Client: The target is glutaredoxin, a small redox protein. What is the site like?

Consultant: It combines a hydrophobic patch, a cluster of basic side chains and the N-terminal tail. All structures and binding effects here are predictions, not experimental findings.

Client: The target sequence is MSIRRSTSLQCENHSPDFEQETPSATKERIDALVKGNPVLLFMKGNKLFPQCGFSNTAVQILTTYNIDFETVDVLSDEAIRQGVKDYSQWPTIPQLYVAGEFVGGCDIMIEEYQNGNLAETIEKAKADMM

The starting minibinder is QPIRPMMLELKSGGKEYVFRAMLDLNGRVHLDIENDEADFPAEFEATEKDIEKARKAIKDHFPELADDKLNIFIDKLKKFVQ

In silico complex, binder last:
């Protein structure tokens, strides 16, 4: 019987050939990504080829600040796609993290972009990285 | 010009669906609809003809989504794009 990756939790307590990652291990990977990257966007697709309009909008907003930001394509990593929703307690992609803190999804990014607060948050986080 | 998305959460057939839509500056509709198993991104013109095509495509992609729930979203989408 083949073992398949699944969008659901599996409780198996044997077999050294598990390909599935536990939810706890996924949380650790997300935490490392979030804390290791000053500006991090979980998105559908990548910067060059966003796969939905919401992720594309998030990339466009961040690009206006002329900054380096890291992206994680959740379509290529189902464990992270599901795990990041639990990590932030936010049900949609994209998700922006700045200096290890969850900022919001696309709707929050639009609001914070338009009122100028996002630019301040990003500048402060980059300055504090030194 | 603000680009404000709409979001609607509905339950159907034991699954929770998140419907999101926005209009871009060119007047095109961007959708992202998902449940715990799958997602449906789409982009089309904000015309009744293309919205009805999207209704069919959404139903084909999520056949377990009840028609009355889909109609709630489509009615809101039609108002949203006007």
């Amino acid at each position: 019987m083949s073992i398949r990756r699944s969008t659901s939790l599996q409780c198996e307590n044997h077999s050294p050939d598990f390909e599935q990652e536990t939810p706890s291990a996924t949380k650790e990977r997300i935490d490392a990504l979030v804390k290791g990257n000053p500006v991090l966007l979980f998105m559908k697709g990548n910067k060059l080829f966003p796969q939905c309009g919401f992720s594309n909008t998030a990339v466009q907003i961040l690009t206006t600040y002329n900054i380096d930001f890291e992206t994680v394509d959740v379509l290529s990593d189902e464990a992270i796609r599901q795990g990041v929703k639990d990590y932030s307690q936010w049900p949609t992609i994209p998700q922006l993290y700045v200096a290890g803190e969850f900022v919001g999804g696309c709707d929050i990014m639009i609001e914070e972009y338009q009122n100028g607060n996002l630019a301040e948050t990003i500048e402060k986080a980059k300055a504090d990285m030194m | 010009q603000p680009i404000r998305p709409m979001m609607l959460e509905l339950k159907s057939g034991g699954k929770e669906y998140v419907f999101r839509a926005m209009l871009d500056l060119n007047g095109r509709v961007h959708l992202d609809i998902e449940n715990d198993e799958a997602d449906f991104p789409a982009e089309f013109e904000a015309t009744e003809k293309d919205i009805e095509k999207a209704r069919k495509a959404i139903k084909d992609h999520f056949p377990e989504l009840a028609d009355d729930k889909l109609n709630i979203f489509i009615d809101k989408l039609k108002k949203f794009v006007q």

So, p.Pro41Ile: good idea or bad idea for binding?

Consultant: Good idea; predicted affinity rises sharply, making this the current lead. On binder strand 4, proline only grazes target Gln51 and Cys52. Isoleucine packs against target Arg4 and Cys52 and forms a backbone hydrogen bond with Arg4. Proline lacks an amide hydrogen, so replacing it may help the strand pair with the tail.

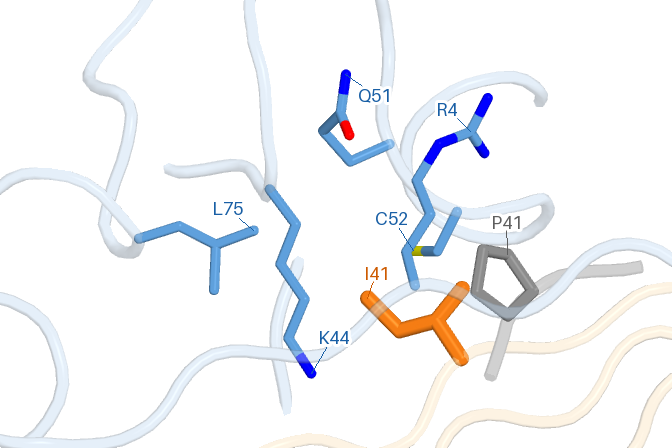
The p.Pro41Ile substitution, old side chain gray and new orange, with target Arg4, Gln51 and Cys52 in blue. Dashes in these pictures mark polar contacts in a single prediction; a bond that most other predictions lack is treated as absent in the text.

Client: Is p.Met22Arg with p.Glu37Gln predicted to strengthen or weaken binding?

Consultant: To weaken it greatly, leaving no reliable pose. In the current lead, Met22 on strand 2 rests on target Gly53 and Phe54, while loop residue Glu37 pairs backbones with target Ser8. A charge on that hydrophobic patch is a plausible cause.

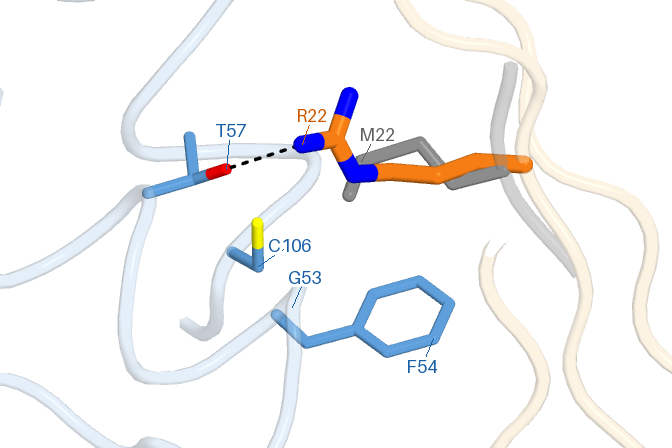
The p.Met22Arg substitution beside target Gly53 and Phe54.

Client: Does binding get worse or better with p.Leu31His and p.Asp32Ser?

Consultant: Much worse, most likely, with no trustworthy pose. On binder strand 3, Leu31 only brushes target Phe54, but Asp32 lies against it and forms a salt bridge with target Lys44. Serine gives up that charge, and histidine might disturb the fold.

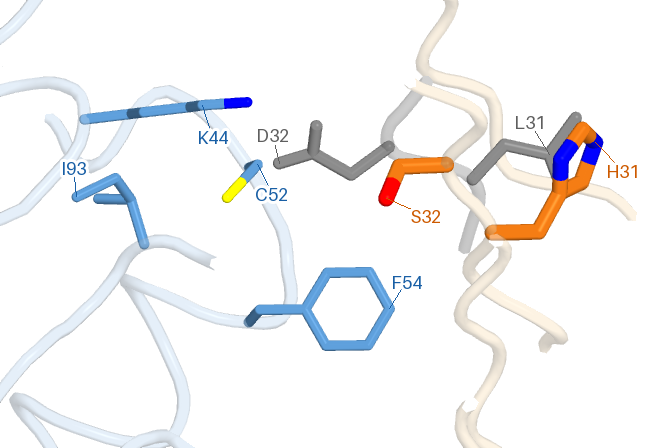
The p.Asp32Ser and p.Leu31His substitutions near target Lys44 and Phe54.

Client: Does p.Asn71Gln sacrifice binding strength?

Consultant: No, predicted strength is preserved, and the current lead stays. Neither amide, on binder helix 2, keeps contact with the target.

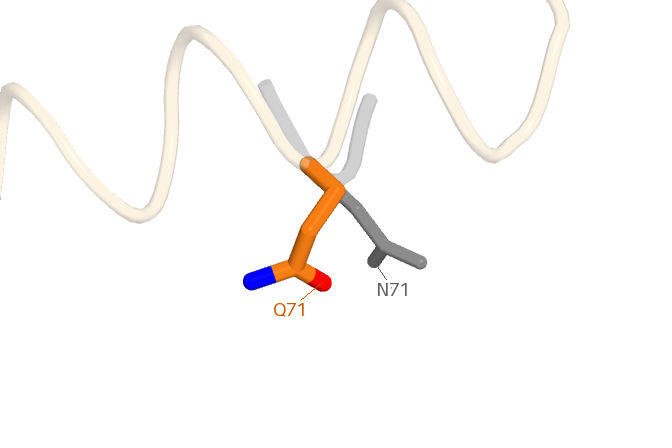
The p.Asn71Gln substitution, with no target residue nearby.

Client: Is p.Glu37Asp with p.Ala57Glu bad news for binding?

Consultant: Neither good nor bad, as modelled, so neither is kept. Binder Asp37 retains the backbone pairing with target Ser8. On helix 1, where alanine skims target Ile3, Glu57 packs against it and bridges to target Arg5, with no evident net benefit.

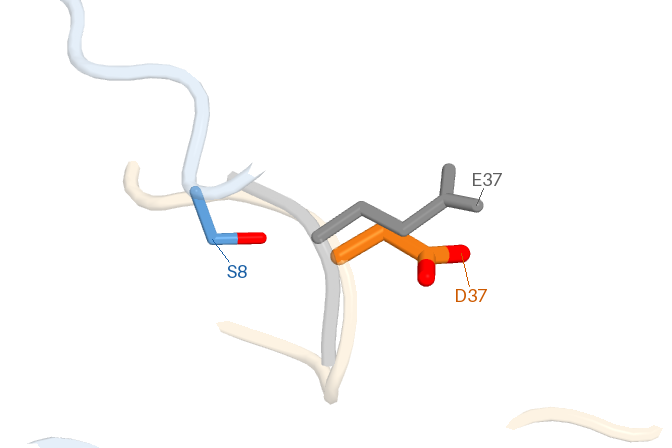
The p.Glu37Asp substitution beside target Ser8.

Client: p.Pro5Ile with p.Arg20Ser: good idea or bad?

Consultant: Good; predicted affinity rises, and both join the current lead. On strand 1, Pro5 touches target Asp107, whereas isoleucine also reaches Phe54 and Cys106. On strand 2, Ser20 keeps target Phe54 but loses arginine's contacts with Thr92 and Ile93. It also removes a positive charge near target Lys44. Better packing, less repulsion or both could be responsible.

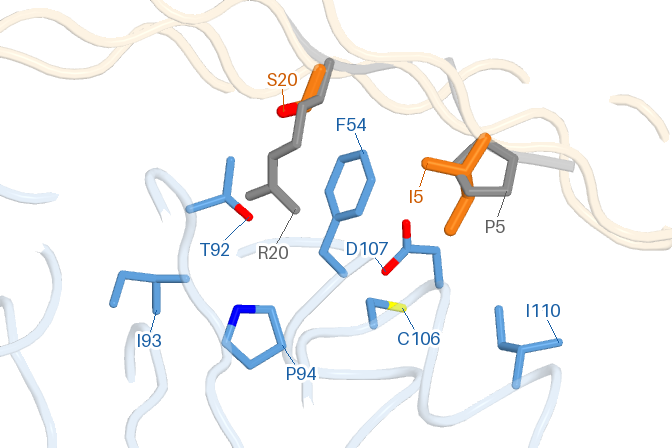
The p.Pro5Ile and p.Arg20Ser substitutions with target Phe54, Thr92, Cys106 and Asp107.

Client: Should p.Ile41Gln with p.Glu43Ser strengthen or weaken binding?

Consultant: It is predicted to weaken it severely. Like isoleucine, Gln41 meets target Arg4 and Cys52. Further along strand 4, Glu43 grazes target Ser2 and Arg4, while serine pairs backbones with Ser2. Backbone bonds are actually gained, so contacts don't explain the drop; lost hydrophobicity or negative charge might.

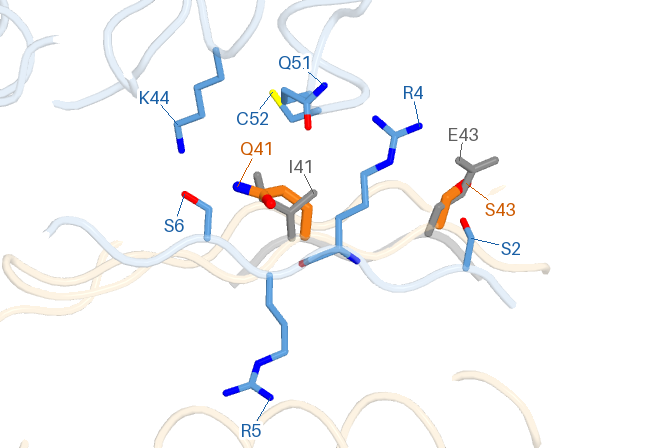
The p.Ile41Gln and p.Glu43Ser substitutions with target Ser2, Arg4 and Cys52.

Client: Is binding worse or better with p.Phe40Asp?

Consultant: Far worse, by prediction. Phe40 on strand 4 lightly touches target Arg4, and aspartate makes no lasting contact. The ring may support the binder's own structure beside the tail.

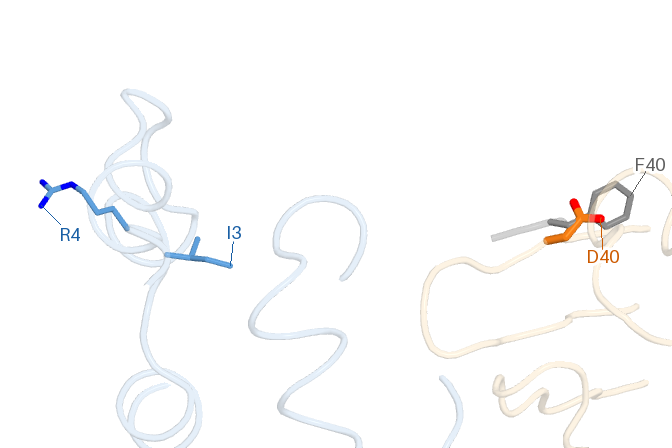
The p.Phe40Asp substitution near target Ile3 and Arg4.

Client: Does p.Glu43His with p.His61Trp sacrifice strength?

Consultant: Yes, a great deal of predicted strength. His43 replaces glutamate's glancing contacts with a backbone bond to target Ser2. On helix 1, Trp61 reaches target Arg5 and Thr7, where histidine has no stable contact. Those gains don't explain the result, though both variants lacking Glu43 suffer, hinting that its charge suits the basic tail.

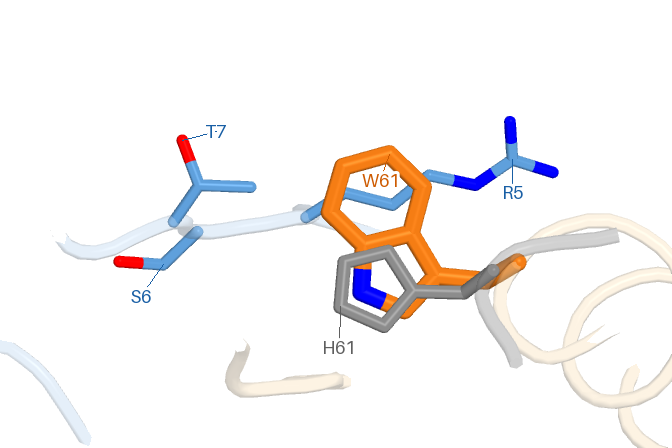
The p.His61Trp substitution beside target Arg5, Ser6 and Thr7.

Client: Is p.Met22Tyr with p.Ile41Trp bad news?

Consultant: Yes, very bad news for predicted binding, and no dependable pose emerges. Binder Met22 normally covers target Gly53 and Phe54, and Ile41 meets target Arg4 and Cys52. Either aromatic replacement may be too bulky.

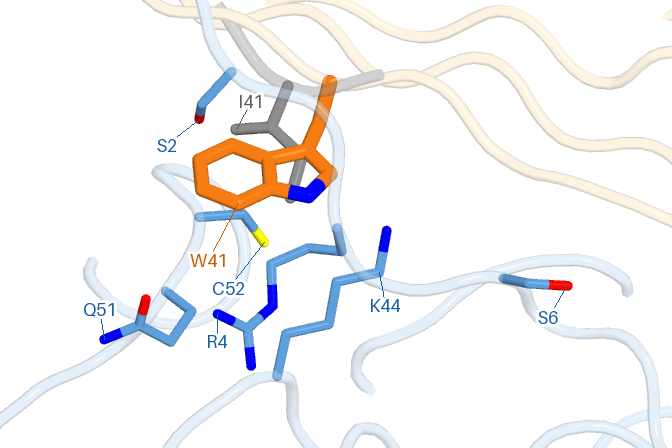
The p.Ile41Trp substitution near target Arg4, Gln51 and Cys52.

Client: p.Glu37Lys with p.Asp60Glu: good idea or bad?

Consultant: Good; computed affinity rises, and both enter the current lead. Binder residue 37 only skims target Arg81 before and after. On helix 1, Asp60 has no steady partner, but the longer glutamate forms a salt bridge with target Arg5. Binder Asp36 also gains backbone hydrogen bonds to target Arg81 and Gln82. Either substitution could be responsible.

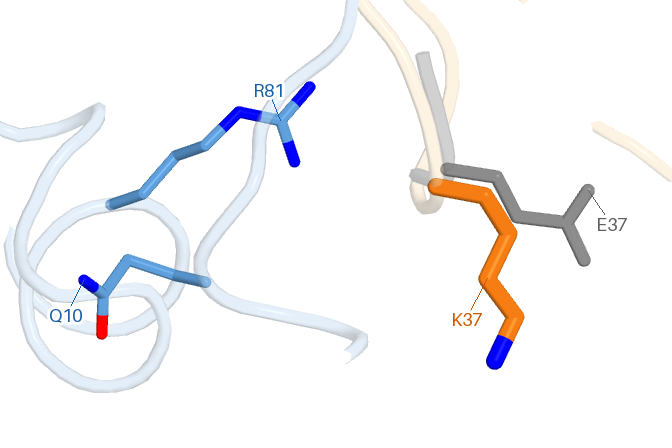
The p.Glu37Lys substitution near target Gln10 and Arg81.

Client: Is p.Ile41Trp with p.Ala57Met predicted to strengthen or weaken binding?

Consultant: To weaken it greatly. Ile41 now sits against target Gln51 and Cys52; tryptophan adds Ser6, Lys44 and Leu75. Met57 presses on target Ile3 and Arg5, which alanine hardly reaches. However, binder Asp32 loses its packing against target Lys44, and binder Ala38 its bond to target Arg81, suggesting that added bulk displaces useful contacts.

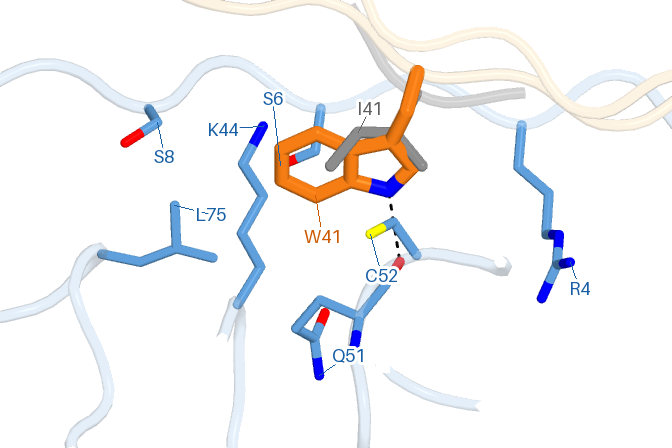
The p.Ile41Trp substitution among target Ser6, Lys44, Gln51, Cys52 and Leu75.

Client: Does binding get worse or better with p.Ile41Met and p.Glu60Lys?

Consultant: Most likely neither, so the current lead stands. Met41 keeps target Cys52 and adds packing and a backbone bond with Arg4. Lys60 loses the bridge to target Arg5. Either that bridge is dispensable or methionine compensates.

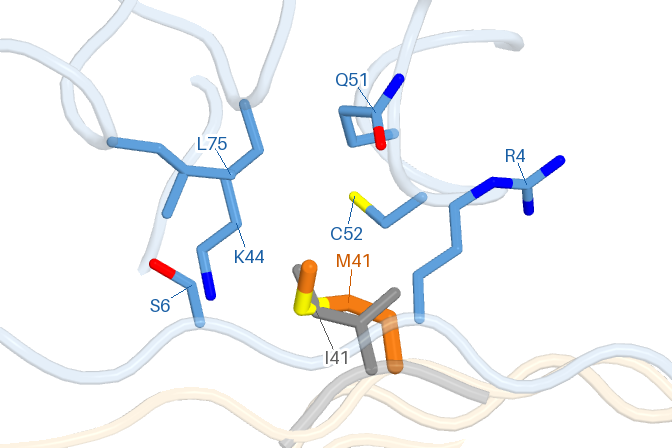
The p.Ile41Met substitution beside target Arg4 and Cys52.

Client: Does p.Met22Val with p.Asn35Glu sacrifice strength?

Consultant: Yes, predicted strength falls steeply, and the pose is uncertain. At stake are Met22's packing against target Gly53 and Phe54 and a backbone hydrogen bond from Asn35, on strand 3, to target Arg81. Methionine's flexible, nonpolar chain may fit especially well, although it is never replaced alone.

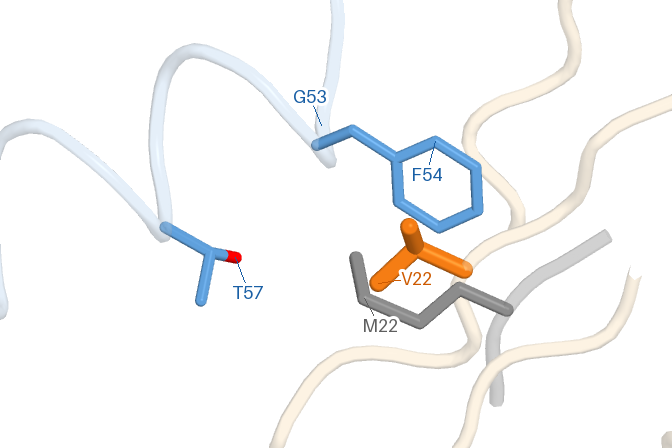
The p.Met22Val substitution near target Gly53, Phe54 and Thr57.

Client: Is p.Ser20Leu with p.Lys53Asp bad news?

Consultant: Yes, binding is expected to drop. Leu20 adds target Thr92 to serine's Phe54 contact, and Asp53 on helix 1 newly touches target Met1. Binder Asp36 loses its bond to target Gln82, however. Position 20 may prefer a small residue, but the two effects cannot be separated.

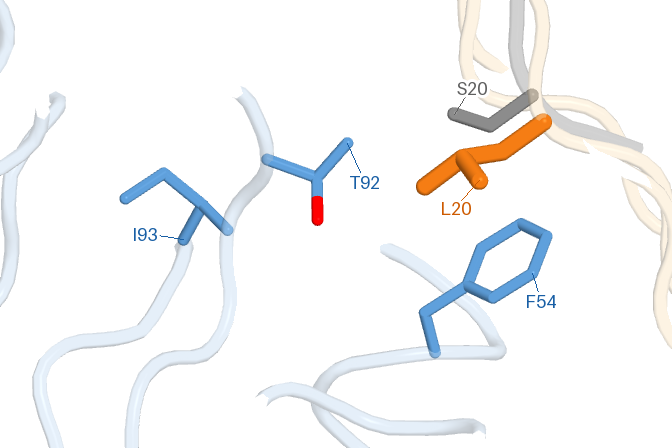
The p.Ser20Leu substitution beside target Phe54, Thr92 and Ile93.

Client: p.Ala38Gly with p.Asp50Leu: good idea or bad?

Consultant: Bad; modelled binding drops. Residue 38 on strand 4 loses its backbone bond to target Arg81, and residue 50 on helix 1 leaves target Met1. The binder shifts, and its Asp36 lets go of target Arg81 and Gln82. Glycine's flexibility may loosen this stretch.

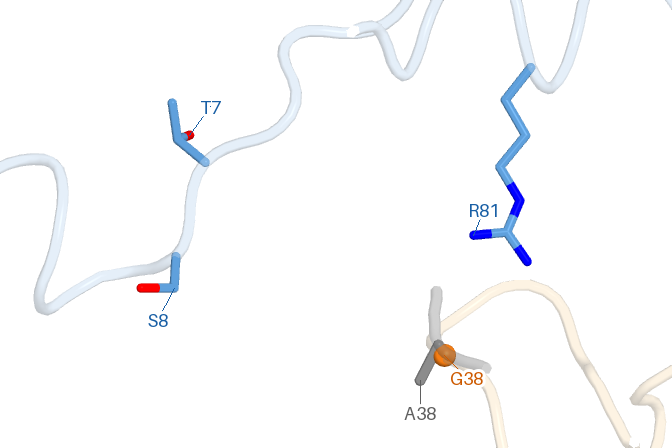
The p.Ala38Gly substitution near target Thr7, Ser8 and Arg81.

Client: Should p.Glu9Ile with p.His30Tyr strengthen or weaken binding?

Consultant: The prediction is much weaker binding. Glu9 on strand 1 grazes target Pro91, and His30 on strand 3 rests on target Gly53; neither replacement holds a contact. Binder Asn35 and Asp36 also lose their backbone bonds to the target, so the disturbance seems to spread.

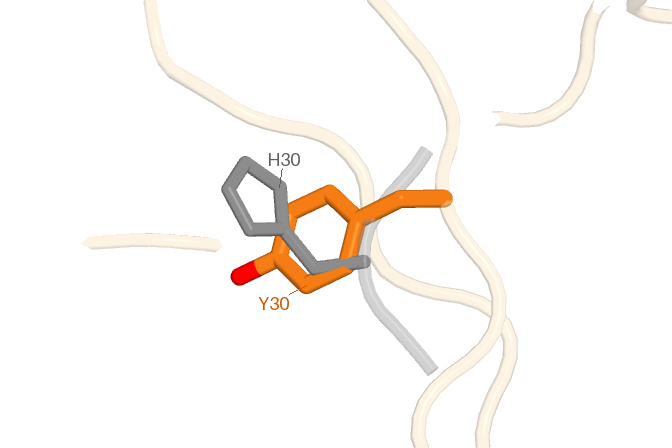
The p.His30Tyr substitution, with the old binder overlaid on the new pose and no target residue nearby.

Client: Is binding worse or better with p.Ile5Met and p.Ile41Met?

Consultant: Neither, by prediction, so they are not kept. Met5 adds target Ile110 to isoleucine's Phe54, Cys106 and Asp107 contacts. Met41 trades target Gln51 for Arg4 while keeping Cys52. Both positions appear to accept either hydrophobic chain.

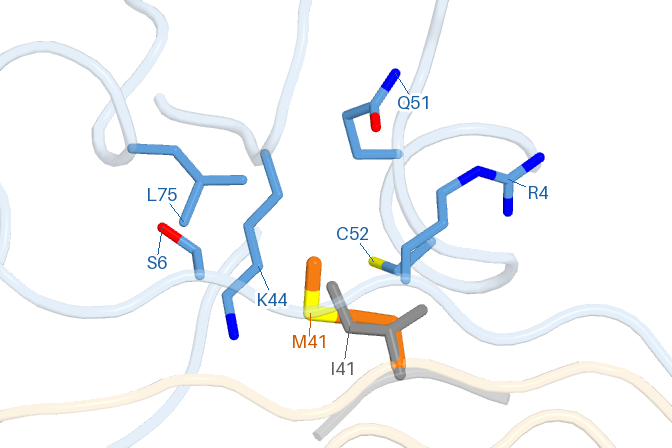
The p.Ile41Met substitution with target Arg4, Gln51 and Cys52.

Client: Which design comes out best?

Consultant: The one carrying p.Pro5Ile, p.Arg20Ser, p.Glu37Lys, p.Pro41Ile and p.Asp60Glu. It is predicted to bind far better than the start, with a confidently modelled interface.

Its sequence is QPIRIMMLELKSGGKEYVFSAMLDLNGRVHLDIENDKADFIAEFEATEKDIEKARKAIKEHFPELADDKLNIFIDKLKKFVQ

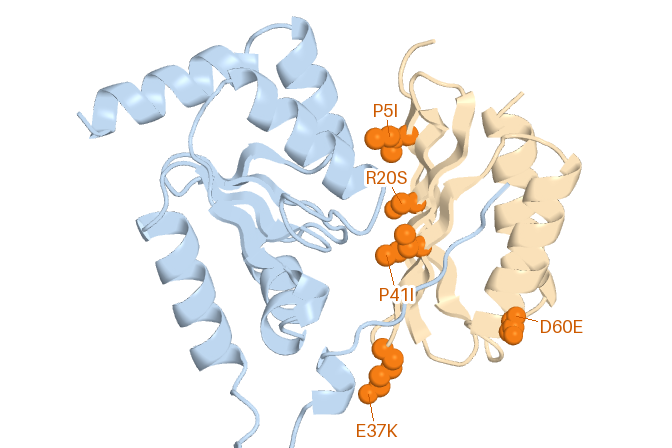
The final complex, target pale blue and binder pale orange, with changed side chains as orange spheres.

Client: What does this target want from a binder?

Consultant: The predictions favor medium-sized hydrophobic side chains: isoleucine or methionine at binder position 41 against target Cys52, the same at 5 against target Phe54 and Cys106, and methionine at 22 over target Gly53 and Phe54. Binder Phe40 is worth keeping, and probably Ser20, His30 and Glu43, though evidence for those three comes from paired substitutions.

Acidic binder residues meet the basic cluster: Asp32, Glu34 and Asp39 bridge to target Lys44, the latter two also to Arg81. Binder residues 35, 36 and 38 add backbone bonds to that arginine.

The predictions argue against proline at 41 and aspartate at 40 and, less directly, against glutamine or tryptophan at 41 and replacing Met22. Extra contacts alone do not assure better predicted binding, particularly when they cost the bonds around target Arg81.